# Side-chain replacements in a nanobody designed against a DUF6455 protein

The target was a DUF6455 domain-containing protein from Paracoccaceae, and the sequence used may represent a single domain of it.

Target sequence: MDKATFARHSALLQKMAHALDVDLGQALLDGRLAQFPYRDLVSRCAGCDGTQDCERWLDAHMAGAAEAPAYCRNRAVFAHLKGIAQPRSDR

The binder was a nanobody (VHH) of 117 residues.

Starting sequence: EVQLVESGGGLVQTGGSLRLSCTASGSIDDDYVLGWYRQVPGTQYELVAGILNPRYKRYEDSVKGRFTISRDNAKNTLYLQMNSLKPEDTGMYYCAGVVLLTDERSWGQGTQVTVSS

This is the structural model for those sequences.
Amino acid sequence: MDKATFARHSALLQKMAHALDVDLGQALLDGRLAQFPYRDLVSRCAGCDGTQDCERWLDAHMAGAAEAPAYCRNRAVFAHLKGIAQPRSDR
Amino acid sequence: EVQLVESGGGLVQTGGSLRLSCTASGSIDDDYVLGWYRQVPGTQYELVAGILNPRYKRYEDSVKGRFTISRDNAKNTLYLQMNSLKPEDTGMYYCAGVVLLTDERSWGQGTQVTVSS
């Protein structure tokens, strides 16, 4: 994956994390992504056909969202990190 | 392998200030996530402040408004400016980092901060 592709999808990944209230920096520093290296998350995003839909979705959800859009290939990772980052009050 | 070395800790009175420095052995840039942890012995490490890039900084609630994290990539150095220090801020402060492209992790040996009444 070339540097331009990495930078573009890294930025989208960081914007998505922010919209979902996932502290990706803390997760990285704490070692919570051991099974999902950051480079692999970016690669999943780069392989996604929905980049334009993702950009529109992010623009529409600047105030936040509870979960990633269904087409996001990193949706399960973000859901996992939200569960680790804060206690769940209930199922 | 990137090594991190902290400095700037010491003894200070309540209300005082300290500036911690963390120097990396290699080049750092926006692909390098950096942060400061602290620990009172016998307790868990607590993330005090983190910096993913200049846009995305995070502070623990008890230090917001008093502590400022920053980085100088030209000097390969991460800083923590600590103002209005309280005895509760006493602990060992560690610098930590992750290289985004390689997932290589580094953790410093720590610098002691002691805030007296």

The site was largely helical. It comprised target F6, Q14 and H18, a stretch from D23 to D30 carrying the hydrophobic L28 and L29, and a segment from P37 to R39. Numbering runs sequentially along each chain and follows no antibody scheme. All structures and affinities here were predicted, and none was measured.

In the starting model, binder V33, Y37 and V98 packed on target L29, while CDR2 reached target Q14, H18 and D23. CDR3 lay against target F6, L28 and Y38. Each variant was built from, and compared with, the best design up to that point, called the incumbent.

## CDR1 and the contact with target D23

The first variant combined D31G, L34Y and R58L, and its predicted affinity was lower than that of the starting design. Binder D31 and L34, in CDR1, had only grazed target F6 and L29, whereas R58, in CDR2, had formed a salt bridge with target D23. Leucine cannot pair with a carboxylate, but the variant could not be placed reliably on the target and the cause remained open.

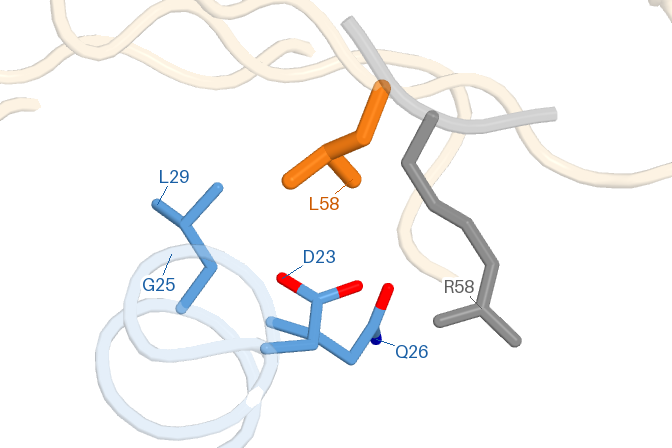
R58L beside target D23, G25, Q26 and L29, with the old side chain in gray, the new one in orange and target residues in blue. Only one of the repeated predictions is pictured each time, with dashes for its possible hydrogen bonds; only those that persist from model to model count as bonds in the text.

L34I alone left predicted affinity about the same. Like leucine, isoleucine only brushed target L29. The binder shifted, with framework L47 moving from target Q26 to L29 and framework Y37 losing a hydrogen bond to target D30. The changes appeared to balance, and the starting design was kept.

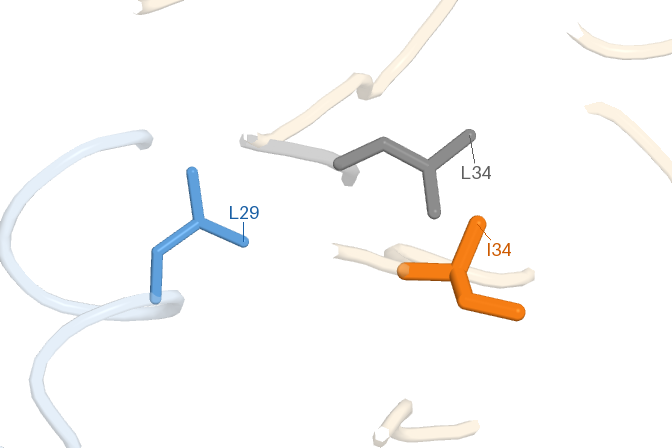
L34I beside target L29.

With G35D, R58Q and L100R together, predicted affinity was far lower. No dependable binding geometry emerged. The replacements put charges where binder G35 had skimmed target L29 and where L100, in CDR3, had packed on target L28 and Y38. They also removed the positive partner of target D23. Any of these could have been costly.

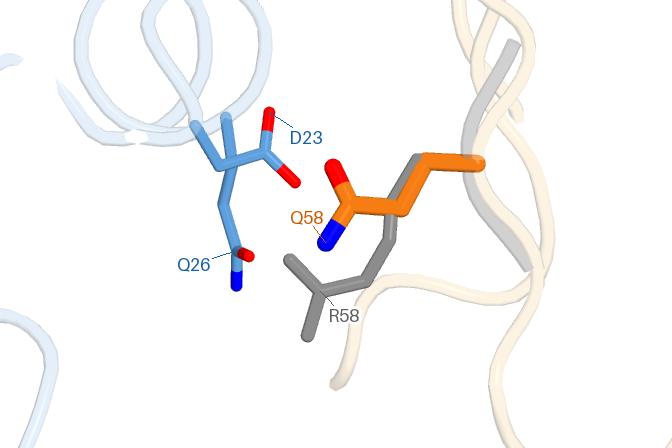
R58Q near target D23 and Q26, with the variant laid onto the earlier design's pose.

The single replacement R58H gave a higher predicted affinity. Histidine exchanged the salt bridge for a hydrogen bond to target D23 and packed on both D23 and Q26. Binder L47 gained contact with target L29, although the backbone of binder L101 lost its hydrogen bond to target R39. A compact polar ring may have fitted here better than a long, flexible cation. This variant became the incumbent.

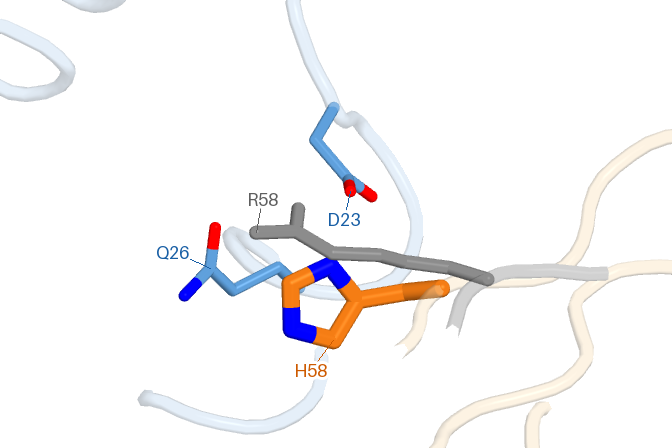
R58H beside target D23 and Q26.

## The binder surface facing target Q14, L28 and R39

Predicted affinity was essentially unchanged by N53R in CDR2. Arginine preserved the hydrogen bond from asparagine to target Q14 and added packing on target A11 and Q14, while binder D31 engaged target F6, S10 and Q14. These additions did not explain the flat result, and N53 was retained.

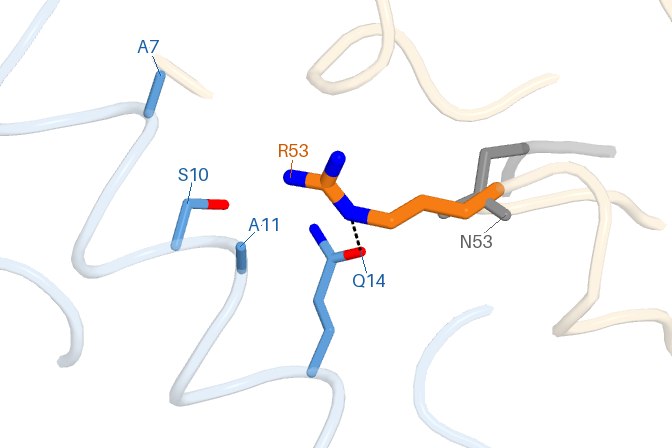
N53R among target A7, S10, A11 and Q14.

Combining D31N, L34F and L100R lowered predicted affinity. Binder positions 31 and 34 remained marginal. R100 kept the leucine's packing on target L28 and Y38 and added hydrogen bonds to target S10 and Y38. However, binder Y37 lost its hydrogen bonds to target D30, and H58 switched its bond from target D23 to Q26. These losses, or partial burial of the arginine's charge, may have outweighed the gains.

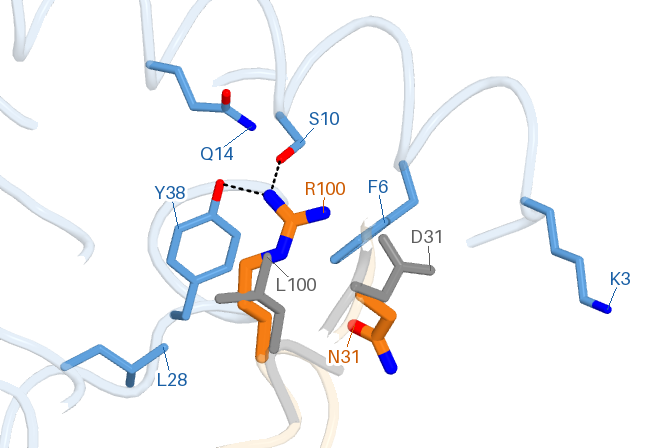
L100R and D31N with target K3, F6, S10, Q14, L28 and Y38.

The variant carrying L34V, G35R and N53Y also had a lower predicted affinity than the incumbent. Where glycine had made little contact, R35 hydrogen-bonded to the backbone of target L28 and L29. V34 had no lasting contact, and Y53 did not maintain the bond to target Q14. The binder moved, and its Y37 lost hydrogen bonds to target L29 and D30, possibly because a large side chain now filled the space at position 35.

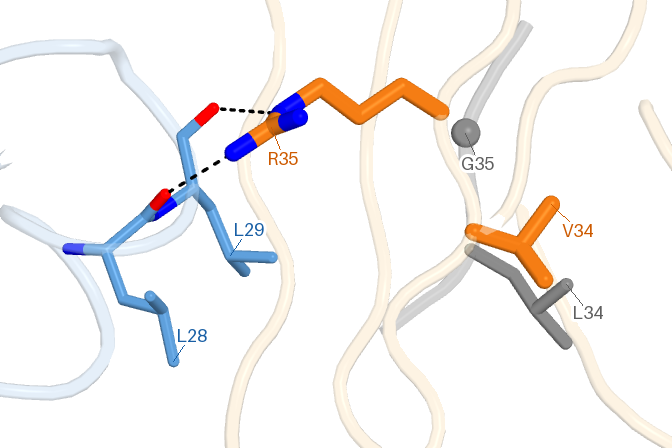
G35R and L34V near target L28 and L29, with the old binder laid onto the new pose.

H58E, L100W and L101D together produced a far lower predicted affinity. The model did not settle on a reliable complex, so explanations were tentative. Glutamate at 58 might have repelled target D23, and tryptophan at 100 might have crowded target L28 and Y38. Aspartate at 101 replaced a leucine that had packed on target F6.

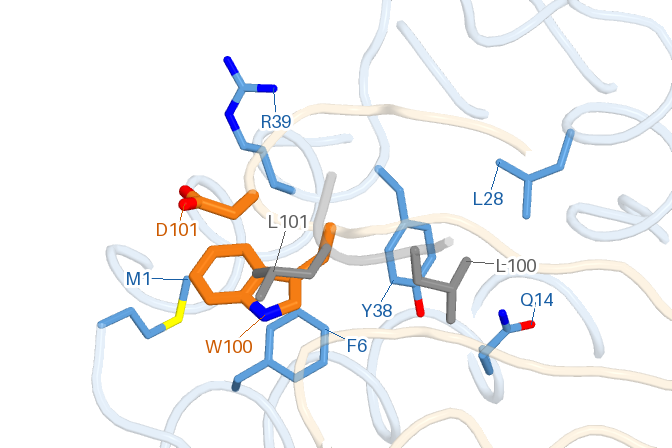
L100W and L101D with target F6, Q14, L28, Y38 and R39.

When L101D was paired with N53G, predicted affinity was higher. D101 still packed on target F6 and formed a salt bridge with target R39, which leucine could not do. G53 gave up the hydrogen bond to target Q14, while binder V33 and L52 gained packing on target G25. Charge pairing and a freer CDR2 backbone were both plausible contributors. Both replacements entered the incumbent, and aspartate at 101 was evidently not enough by itself to account for the preceding result.

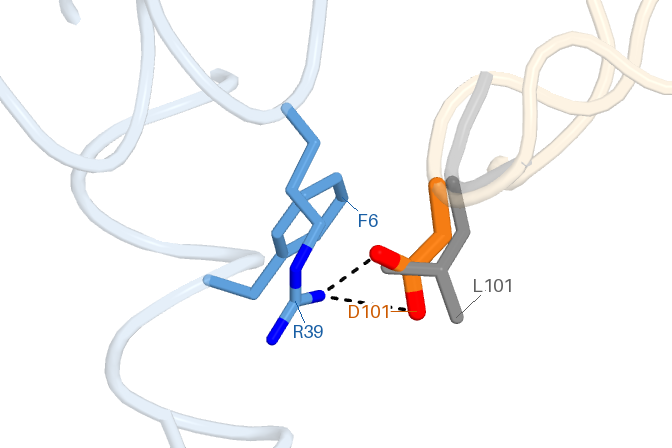
L101D beside target F6 and R39.

## Packing and hydrogen bonds in CDR2 and CDR3

K57T with V98M made little difference to predicted affinity. Neither residue at binder position 57 held a contact with the target. In CDR3, M98 packed on target L28 where valine had packed on L29, and binder L100 lost its own contact with L28. One hydrophobic contact seemed to substitute for another, and the incumbent stood.

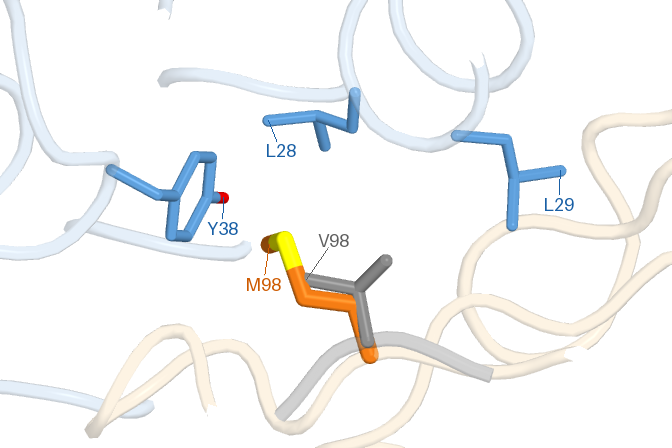
V98M near target L28, L29 and Y38.

Predicted affinity was far lower after L52T and Y56N. Binder L52 had packed on target Q14, L24 and G25, and Y56 on target Q14 and H18. Threonine instead lay against target D23, G25 and Q26 and hydrogen-bonded to D23, which binder H58 no longer contacted. N56 found no stable partner. Small polar residues apparently could not cover the helical surface as the larger pair had.

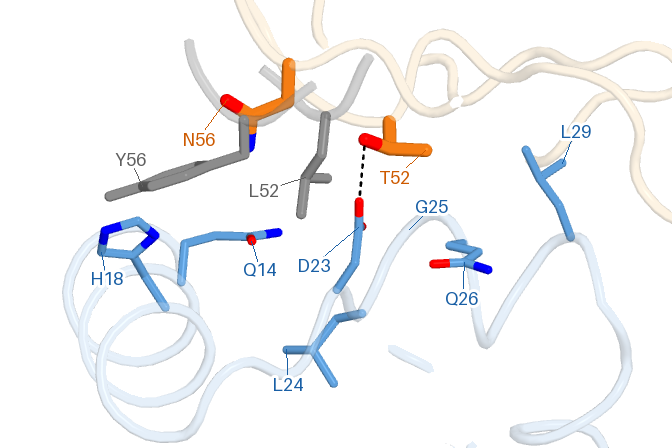
L52T and Y56N with target Q14, H18, D23, L24, G25 and Q26.

A variant with Y56N and L100I likewise showed far lower predicted affinity. N56 passed only lightly over target Q14, H18 and their neighbors. I100 kept the contact with target Y38 but lost those with F6 and L28, perhaps because isoleucine branches closer to the backbone. Packing thinned in both loops, so neither replacement could be singled out.

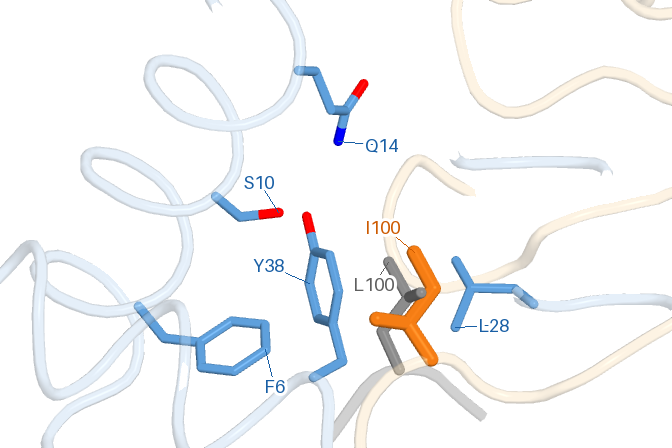
L100I among target F6, S10, Q14, L28 and Y38.

R105I, on its own, resulted in far lower predicted affinity. This CDR3 arginine had hydrogen-bonded to the backbone of target L28 and L29, whereas isoleucine made no persistent contact. Binder L100 also left target L28. Backbone carbonyls near the end of a helix often lack partners, and a long, positively charged donor probably suited them in a way that a short hydrocarbon could not.

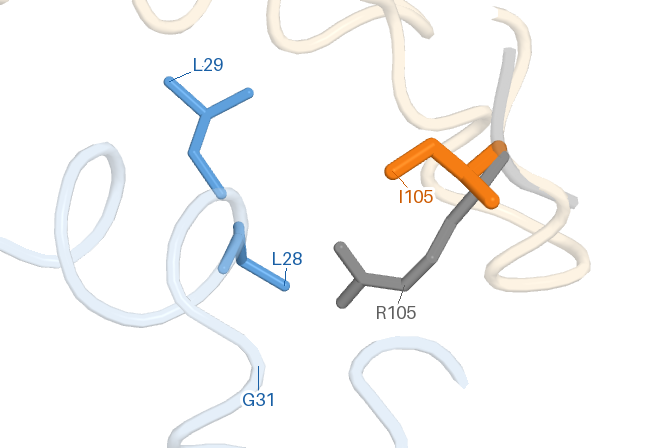
R105I near target L28, L29 and G31.

For L52F with Y56D, predicted affinity was far lower than the incumbent's. Phenylalanine kept the leucine's contacts and extended to target L28 and Y38, while binder L100 lost L28. D56 no longer engaged target Q14 or H18. Every variant lacking Y56 had thus fared much worse, which suggested a need for its aromatic ring, although each carried a second replacement.

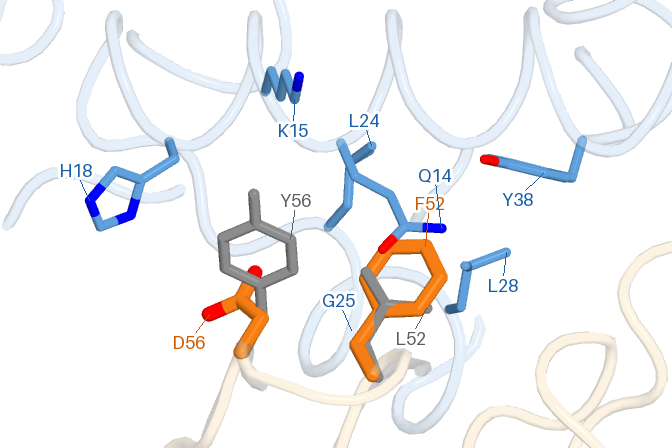
L52F and Y56D with target Q14, H18, L24, G25, L28 and Y38.

Tested alone, V98M left predicted affinity roughly level. Methionine again moved this position's packing from target L29 to L28 as binder L100 withdrew from L28. The match with the earlier double variant implied that K57T had had little effect there. Valine was kept.

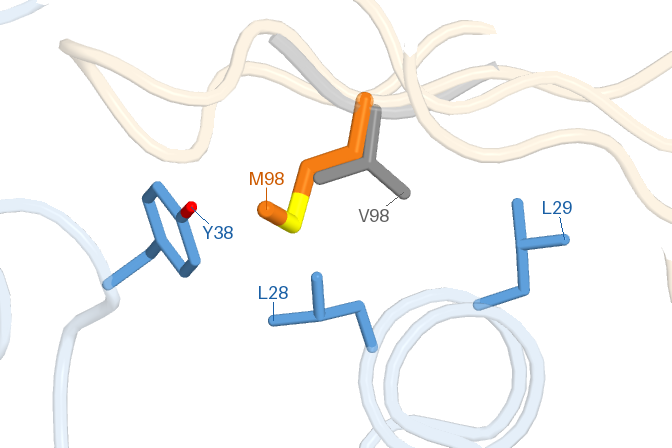
V98M beside target L28, L29 and Y38.

R55G, K57T and D103E together led to a higher predicted affinity. Binder positions 55 and 57 had no sustained target contact before or after. In CDR3, D103 had merely grazed target P37 and Y38, but the longer glutamate packed on target L28 and Y38 and hydrogen-bonded to the Y38 backbone. Binder L100 lost its contact with L28. The added reach was a plausible explanation, though changes in CDR2 charge or flexibility could also have contributed. All three replacements were carried forward.

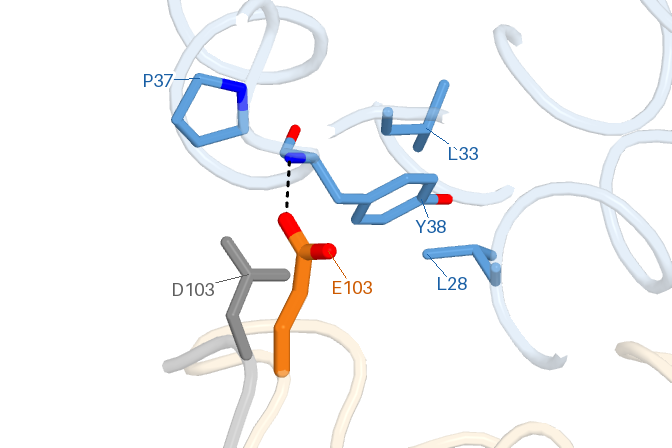
D103E among target L28, L33, P37 and Y38.

## The complete interface

That variant was the best design overall. It differed from the start by N53G, R55G, K57T, R58H, L101D and D103E, and its predicted affinity was far higher, with moderate confidence in the modelled interface.

Final sequence: EVQLVESGGGLVQTGGSLRLSCTASGSIDDDYVLGWYRQVPGTQYELVAGILGPGYTHYEDSVKGRFTISRDNAKNTLYLQMNSLKPEDTGMYYCAGVVLDTEERSWGQGTQVTVSS

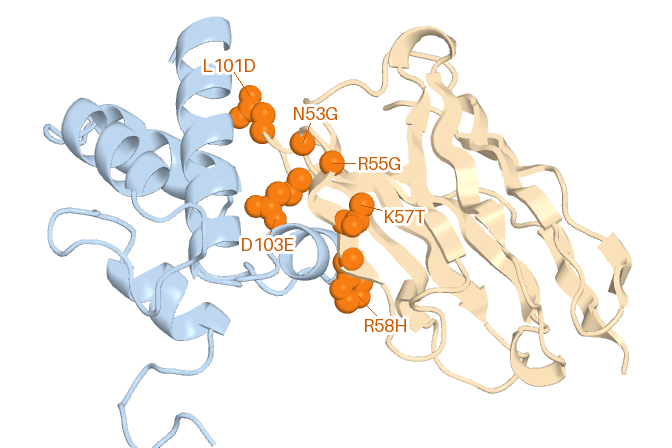
The final complex, with the target in pale blue, the binder in pale orange and side chains that differ from the start as orange spheres.

The predictions favored hydrophobic cover around target L29 from binder V33, Y37, L47 and V98, with methionine tolerated at 98. They also favored hydrogen bonds along that helix, from binder Y37 to target L29 and D30 and from R105 to the target backbone. In CDR2, the preferred arrangement was leucine at 52, tyrosine at 56 over target Q14 and H18, and histidine at 58 against target D23 and Q26. In CDR3, it was leucine at 100 against target F6 and Y38, flanked by acidic residues at 101 and 103. Those acids were adopted only alongside other replacements, and the salt bridge from D101 to target R39 was absent from the final model.

The clearest change to avoid was replacing the donor at binder position 105 with a hydrophobic residue. Combined variants also argued, less directly, against small polar residues at 56, large or charged residues at 35, glutamate at 58, and arginine, tryptophan or isoleucine at 100. Added contacts often brought no predicted benefit when established packing or hydrogen bonds were lost with them.